# Minibinder design against a PRC-barrel domain-containing protein

Target, a PRC-barrel domain-containing protein: MRNHMKTTFGQEILTRKVVDAAGDLLGHLADFSVDMDTGDIVAILVVTESGLDPNELPWPTTDGLLAIPVEEVATIGSVIELSS

Starting binder: SINLRVVLIPKPLGGPITEEEYEEGERLAEEAENMSPEEQAEQFRKTRREAIEKYAKENGISVEEVERLIKEKGHRLFKIFLPWED

Predicted complex (target, then binder):
């Protein structure tokens, strides 16, 4: 029985690769933006892959991290896949 | 797209996630599956209140001081559980 193999806590999925819908690497998960009044995750915060210019991407940065709205996340597996 | 909500586990940061913490997170997520967004927000506020009280007691500080730390650190003061949907 795999009592703790699920990747269901935020700390367990940090550092995972984040890819766009085409499968191209955008960076790695660094943190979450959370509304502490409602419990909603607003965005994932991503350290951009070396060589990518965050200004060429459609999402803003927050404290140097790419802030991708949670609505853009399609799957969370061994790799985090965006819908766009 | 994926619908992610945070369930706070009223445990201090640090250390590996215990089986008890996994079970609590899964229980809370299962409860939330049948809730409206307003009810889910109420579940979160209750869990946050419990986490604040526990943190305050374990660290010998006031609830007001824990709330100040939350304004500073946000979710990072606690472990967060993410219901995983594919």
């Amino acid at each position: 029985m795999r009592n703790h193999m699920k990747t269901t806590f935020g700390q367990e999925i940090l550092t995972r690769k984040v890819v766009d819908a085409a499968g191209d690497l955008l960076g790695h998960l660094a943190d979450f933006s959370v509304d502490m009044d409602t419990g909603d995750i607003v965005a994932i915060l991503v350290v951009t892959e070396s060589g990518l210019d965050p200004n060429e991407l459609p999402w803003p940065t927050t404290d140097g991290l790419l802030a991708i709205p949670v609505e853009e996340v399609a799957t969370i597996g061994s790799v985090i896949e965006l819908s766009s | 797209s994926i619908n992610l909500r945070v369930v706070l586990i009223p445990k201090p940061l640090g250390g590996p996630i215990t089986e008890e913490e996994y079970e609590e997170g899964e229980r809370l997520a299962e409860e939330a599956e049948n809730m409206s967004p307003e009810e889910q927000a109420e579940q979160f506020r209750k869990t946050r209140r419990e986490a604040i009280e526990k943190y305050a007691k374990e660290n010998g500080i006031s609830v007001e001081e824990v709330e100040r730390l939350i304004k500073e650190k946000g979710h990072r003061l606690f472990k967060i559980f993410l219901p995983w949907e594919d």

All structures and effects described here come from computation, and none has been measured experimentally.

## 1. I17F, I70V and K79M

In the starting binder, the initial reference, Ile17 rests on target Phe9, Gln11 and Glu12, Ile70 on target Met36, and Lys79 on target Phe9. With these substitutions, the modelled interaction gets weaker. Phe17 keeps the same partners and Met79 adds target Gln11, but Val70 only grazes Met36. Shortening that side chain may loosen the packing, though its effect is not isolated.

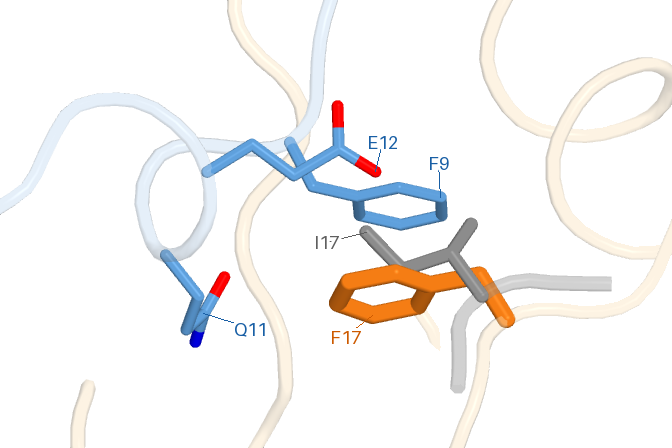
I17F beside target Phe9, Gln11 and Glu12, with the old side chain gray, the new one orange and target residues blue. The close-ups each come from a single predicted structure, whose polar contacts are dashed; some don't hold up in repeat predictions, and the text doesn't count them.

## 2. V6A, L13P and E21A

Val6, in the binder's first strand, contacts target Val34, Gly39 and Ile41. Binder Leu13 has no steady partner, and Glu21 just brushes target Phe9. The candidate is predicted to be helpful and becomes the reference, so all three substitutions carry forward.

Ala6 gives up its packing but keeps a backbone hydrogen bond to target Gly39. Ala21 settles against target Phe9, whose ring plausibly prefers a methyl group to a carboxylate. Target Gln11 lightly touches binder Pro13 and gains hydrogen bonds from binder Gly15 and Lys79, while binder Leu8 reaches target Met36. No single substitution can take the credit.

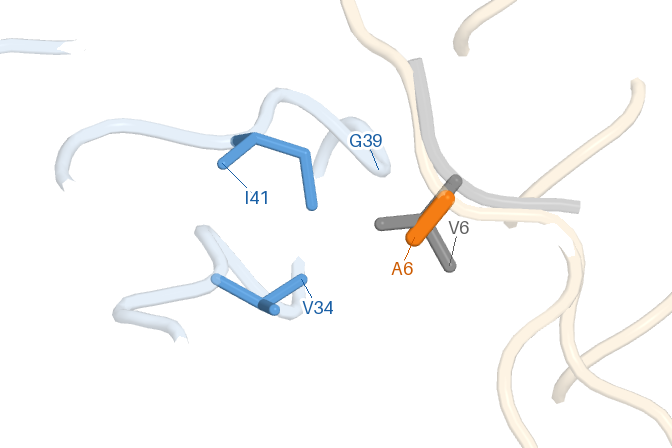
V6A with target Val34, Gly39 and Ile41.

## 3. F44M and F81Y

Phe44, in the binder's second helix, covers the target loop from Met36 to Gly39. Phe81, in its second strand, lies along target Thr7, Thr8 and Phe9. The modelled interaction becomes much weaker. Met44 loses target Asp37, and Tyr81 hydrogen-bonds to target Thr7 but stops packing against Thr8. The new polar bond probably cannot make up for poorer coverage at both sites.

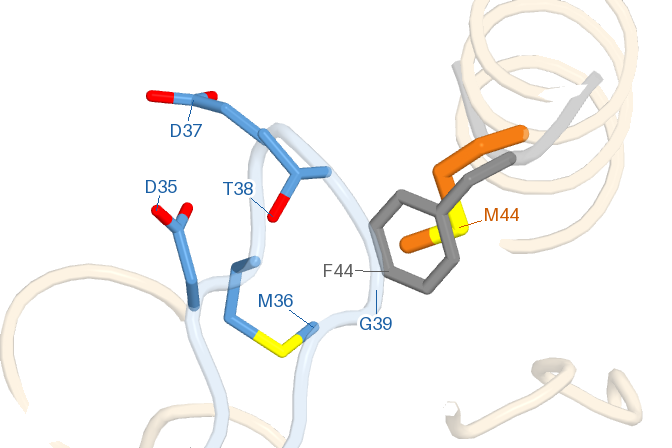
F44M at the target loop from Asp35 to Gly39.

## 4. L8W and R76L

Binder Leu8 touches target Met36, and binder Arg76 forms a salt bridge with target Asp31. Replacing them is predicted to be very harmful. Trp8 still meets Met36, but Leu76 has no lasting contact. Binder His75 also loses its hydrogen bond to Asp31, and binder Arg48 its bond to the Met36 backbone. Depriving the acid of these partners is a likely cost, and the bulky tryptophan may disturb the neighbouring loop.

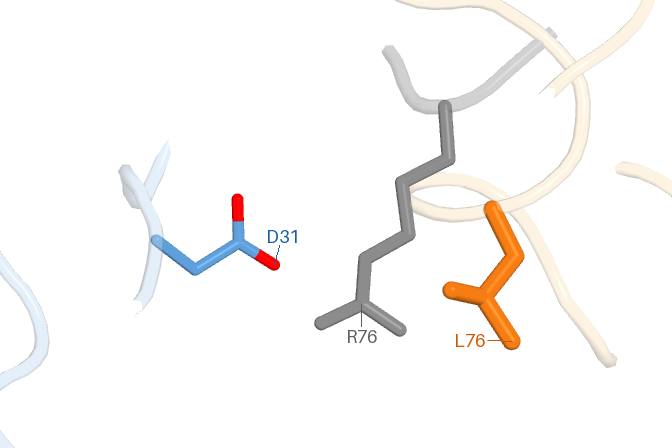
R76L near target Asp31.

## 5. E30K and F81W

Binder Glu30 barely reaches target Met5, while binder Phe81 spans target Thr7 to Phe9. Here the modelled interaction weakens. Trp81 retains those partners, Lys30 makes no steady contact, and binder Glu33 comes away from target Met5. The contacts offer no clear explanation, although the larger ring may fit less comfortably.

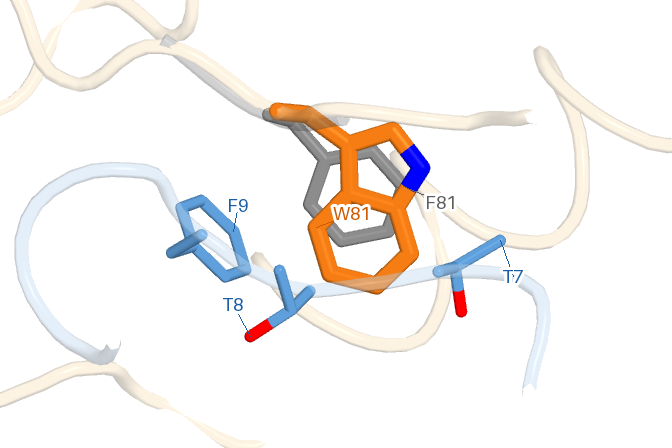
F81W alongside target Thr7, Thr8 and Phe9.

## 6. F44Y and R48E

Both positions face the same target loop: binder Phe44 packs across it, and binder Arg48 hydrogen-bonds to the backbone of Met36. The result is a far weaker modelled interaction. Tyr44 no longer touches target Asp37, Glu48 hardly meets Met36, and the hydrogen bonds to target Gln11 disappear. Because this loop carries Asp35, Asp37 and Asp40, charge repulsion is a plausible contributor, alongside the altered ring.

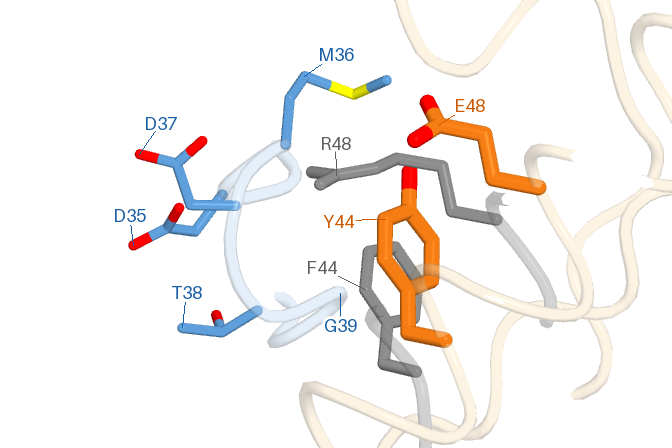
F44Y and R48E facing target residues Asp35 to Gly39.

## 7. F44K and F81A

This candidate replaces the binder rings that cover target Met36 to Gly39 and Thr7 to Phe9, respectively. The pair is predicted to be severely harmful. No reliable binding pose emerges, so new contacts cannot be assigned. Losing broad nonpolar surfaces at two separate sites probably leaves too little to position the binder.

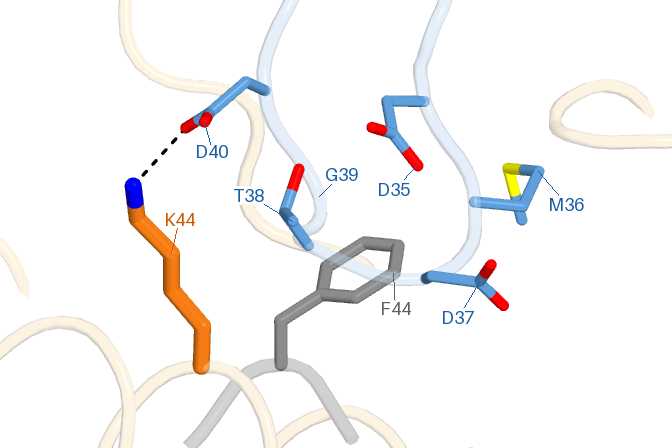
F44K with target residues Asp35 to Asp40.

## 8. F44L and W84G

Binder Phe44 sits on the target's Met36 loop. Binder Trp84 makes a backbone hydrogen bond with target Lys6 and packs against Lys6, Thr7, Thr8 and Ile76. The modelled interaction gets drastically weaker, and the binder's placement becomes uncertain. Leucine lacks phenylalanine's flat face, while glycine removes the indole and makes the strand more flexible. Either could be responsible.

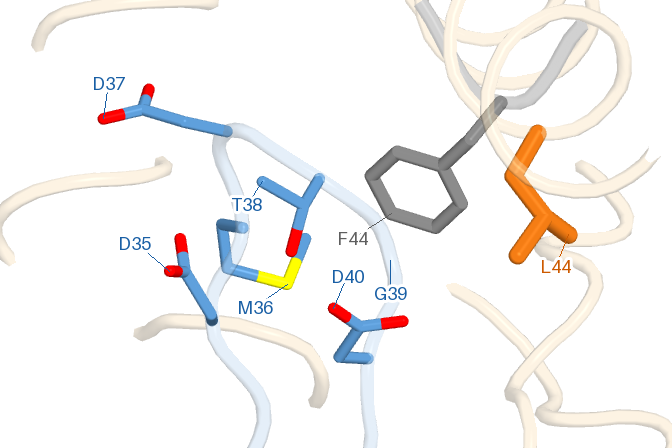
F44L against the target loop from Asp35 to Asp40.

## 9. I9P and P83L

Ile9, in the binder's first strand, contacts target Phe9, and Pro83, in its second, contacts target Met5. These substitutions are predicted to be very harmful, leaving no dependable pose to inspect. Proline lacks a backbone NH and often disrupts strands, which makes I9P a reasonable suspect, but Leu83 could also be too large.

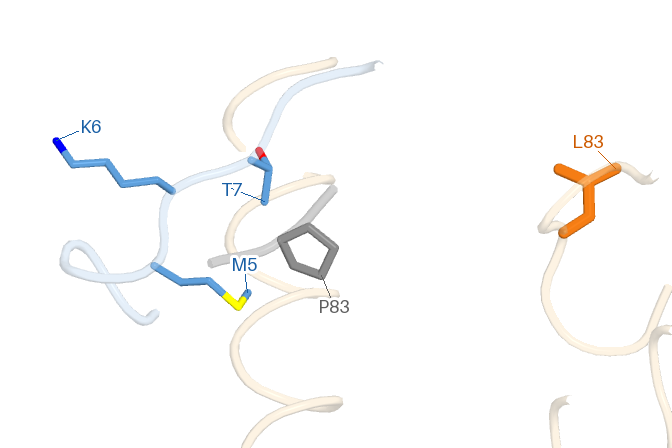
P83L, overlaid on the earlier design's pose, near target Met5, Lys6 and Thr7.

## 10. A21H and F81L

Binder Ala21 and Phe81 both touch target Phe9, with Phe81 extending to Thr7 and Thr8. The candidate has a weaker modelled interaction than the reference. His21 stays on Phe9, but Leu81 loses Thr8, and binder Trp84 loses Thr7. A new salt bridge between binder Glu26 and target Arg2 apparently does not offset the thinner packing along the target strand.

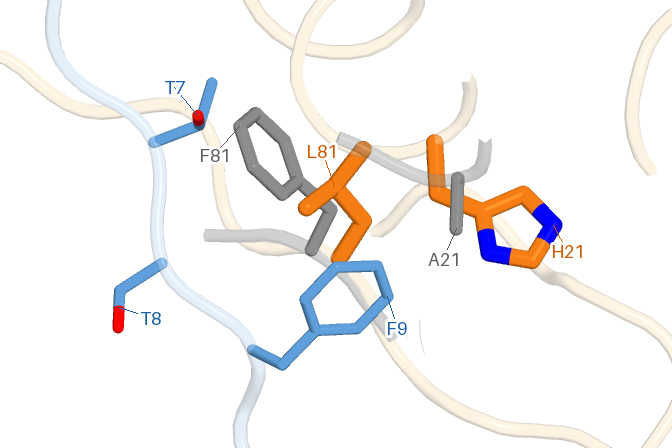
F81L and A21H with target Thr7, Thr8 and Phe9.

## 11. F44H, H75R and W84E

Binder Phe44 covers the target's Met36 loop, and binder Trp84 lies against target Lys6 to Thr8 and Ile76. Binder His75 hydrogen-bonds to target Asp31 and the Phe32 backbone, and touches Val34. The modelled interaction weakens sharply, with no trustworthy pose. Making two large hydrophobic residues polar is a likely cause, and arginine may not reproduce the histidine's bonding geometry.

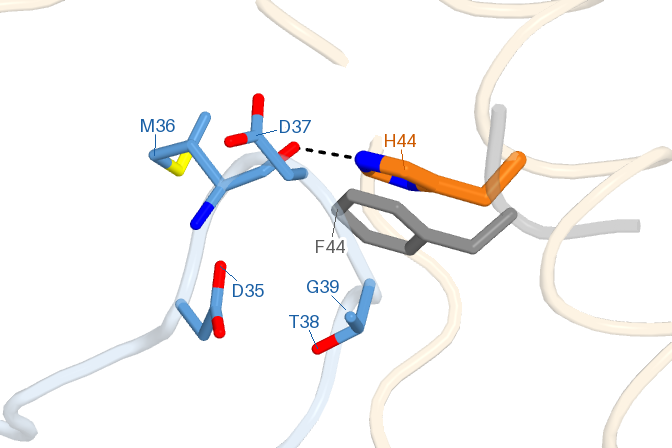
F44H beside target residues Asp35 to Gly39.

## 12. E33D and I80Y

Binder Glu33 touches target Met5 and forms a salt bridge with target Arg2. Binder Ile80 pairs its backbone with target Gly10 and packs against Phe32. The change is predicted to be harmful. The shorter Asp33 holds neither partner. Tyr80 keeps its contacts and adds packing with Gly10 and Gln11, plus a backbone hydrogen bond to Gln11, but binder Gly15 and Ile17 lose Gln11. The tyrosine may simply displace useful neighbours.

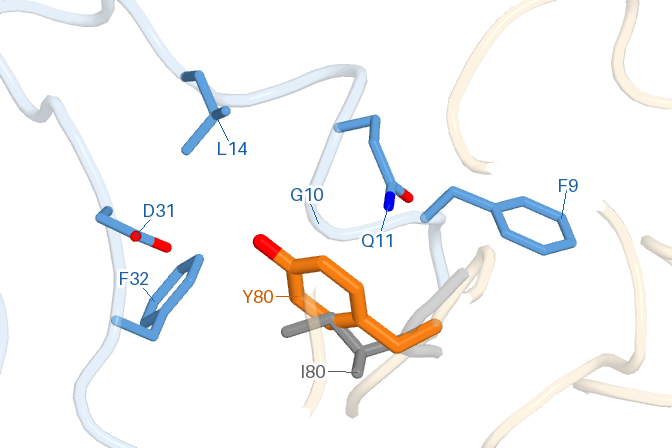
I80Y among target Phe9, Gly10, Gln11 and Phe32.

## 13. A21L, E33I and L82Q

Binder Ala21 meets target Phe9, and binder Glu33 meets target Arg2 and Met5. Binder Leu82 shares a backbone hydrogen bond with target Thr8 and nestles among Thr8, Gly10, Phe32 and Ile41. A much weaker modelled interaction follows. Leu21 keeps Phe9, while Ile33 keeps only Met5. Gln82 preserves the backbone bond but packs only against Phe32 and Ile41, where its polar amide is probably poorly accommodated.

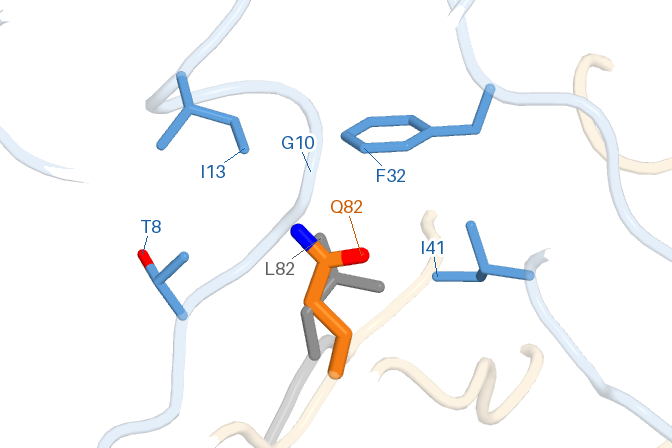
L82Q with target Thr8, Gly10, Phe32 and Ile41.

## 14. I17R, F81L and L82N

Binder Ile17 contacts target Phe9, Gln11 and Glu12. Binder Phe81 lies along target Thr7 to Phe9, and Leu82 reaches toward target Phe32 and Ile41. Together the substitutions are predicted to be highly harmful. Arg17 finds no stable partner, Leu81 touches only Phe9, and Asn82 retains just the backbone bond to target Thr8. This suggests that strand pairing needs nonpolar packing around it.

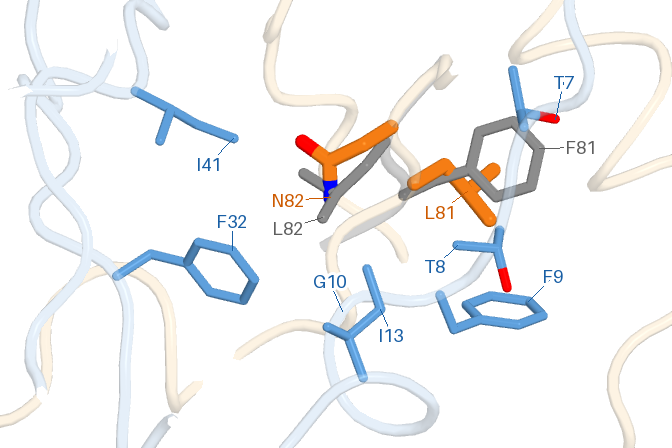
L82N and F81L with target Thr7 to Gly10, Phe32 and Ile41.

## 15. L4F and G14D

Binder Leu4 occupies a hydrophobic patch of target Ile41, Val70 and Ile76, while binder Gly14 skims target Gln11. The pair is predicted to be harmless, with no clear gain, and the reference stays. Phe4 meets the same partners and Asp14 remains peripheral, suggesting that the patch has room for a ring.

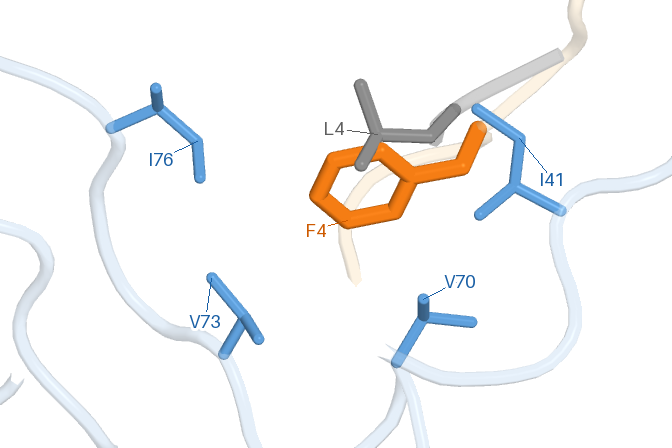
L4F at target Ile41, Val70, Val73 and Ile76.

## 16. E50K and P83A

Glu50, in the binder's second helix, has no regular target contact, and binder Pro83 rests on target Met5. The modelled interaction gets stronger, and this candidate becomes the reference with both substitutions retained.

Ala83 still touches Met5, and Lys50 remains without a partner. Binder Ile2, His75 and Trp84 gain target Ala74, Met36 and Ile13, respectively, although binder Arg5 loses its bonds to target Thr38 and Asp40, and binder Leu82 its packing with Thr8. Alanine may let the strand settle better, and lysine may suit the acidic target at a distance. Their contributions cannot be separated.

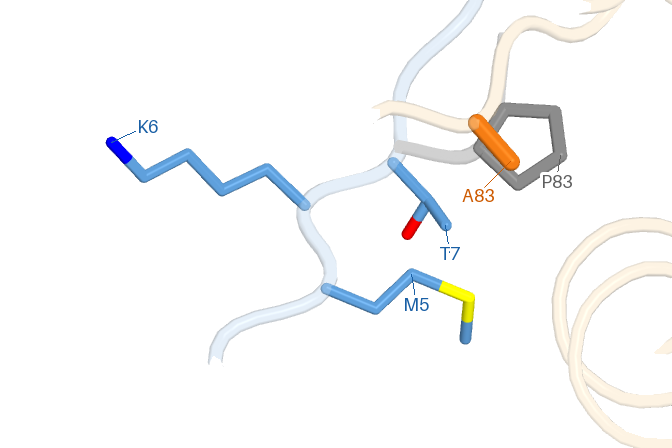
P83A next to target Met5, Lys6 and Thr7.

## 17. L4I and R48F

Binder Leu4 contacts target Ile41, Val70 and Ile76, and binder Arg48 hydrogen-bonds to the backbone of target Met36. The modelled interaction is essentially unchanged, so neither substitution is kept. Ile4 touches only Ile41, and Phe48 trades the hydrogen bond for packing against Met36. That packing may compensate, or the lost contacts may matter little.

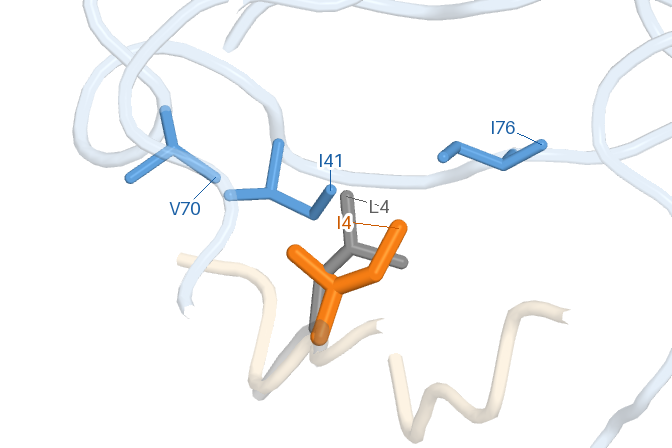
L4I with target Ile41, Val70 and Ile76.

## What the target wants from a binder

The best design comes from candidate 16 and carries V6A, L13P, E21A, E50K and P83A. Its modelled interaction is much stronger than the starting binder's, and its interface is confidently predicted.

Final binder: SINLRAVLIPKPPGGPITEEAYEEGERLAEEAENMSPEEQAEQFRKTRRKAIEKYAKENGISVEEVERLIKEKGHRLFKIFLAWED

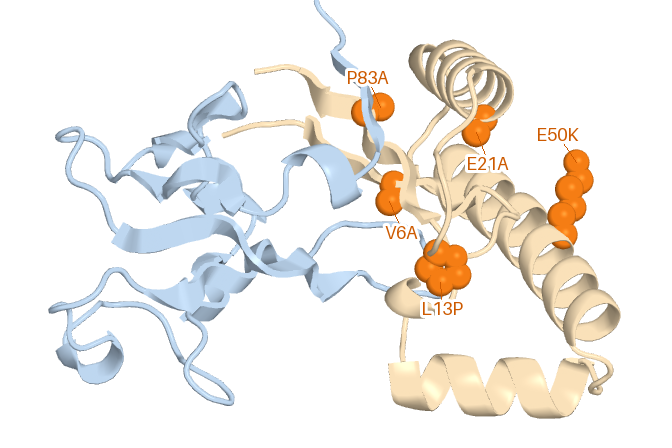
The final complex, with the target pale blue, the binder pale orange and side chains that differ from the start as orange spheres.

The predictions favor backbone pairing supported by nonpolar side chains. Binder Ile80, Leu82 and Trp84 pair with target Gly10, Thr8 and Lys6, while binder Ile2 and Ala6 pair with target Val73 and Gly39. The preferred binder residues are phenylalanine at 44 over the target's Met36 loop, phenylalanine at 81 along target Thr7 to Phe9, leucine at 82 against target Phe32 and Ile41, and tryptophan at 84 near target Ile76. Every candidate altering one of these has a weaker modelled interaction, though always with other substitutions present.

Around this core, the models favor binder Ile9, Ile17 and Ala21 on target Phe9, binder His75 and Arg76 at target Asp31, and alanine at binder positions 6 and 83. Binder position 4 appears to accept several hydrophobic shapes, and position 48 arginine or phenylalanine. The predictions argue against polar replacements in the core, an acid facing the target's acidic loop, proline within the binder's strands, and extra bulk that adds contacts at its neighbours' expense.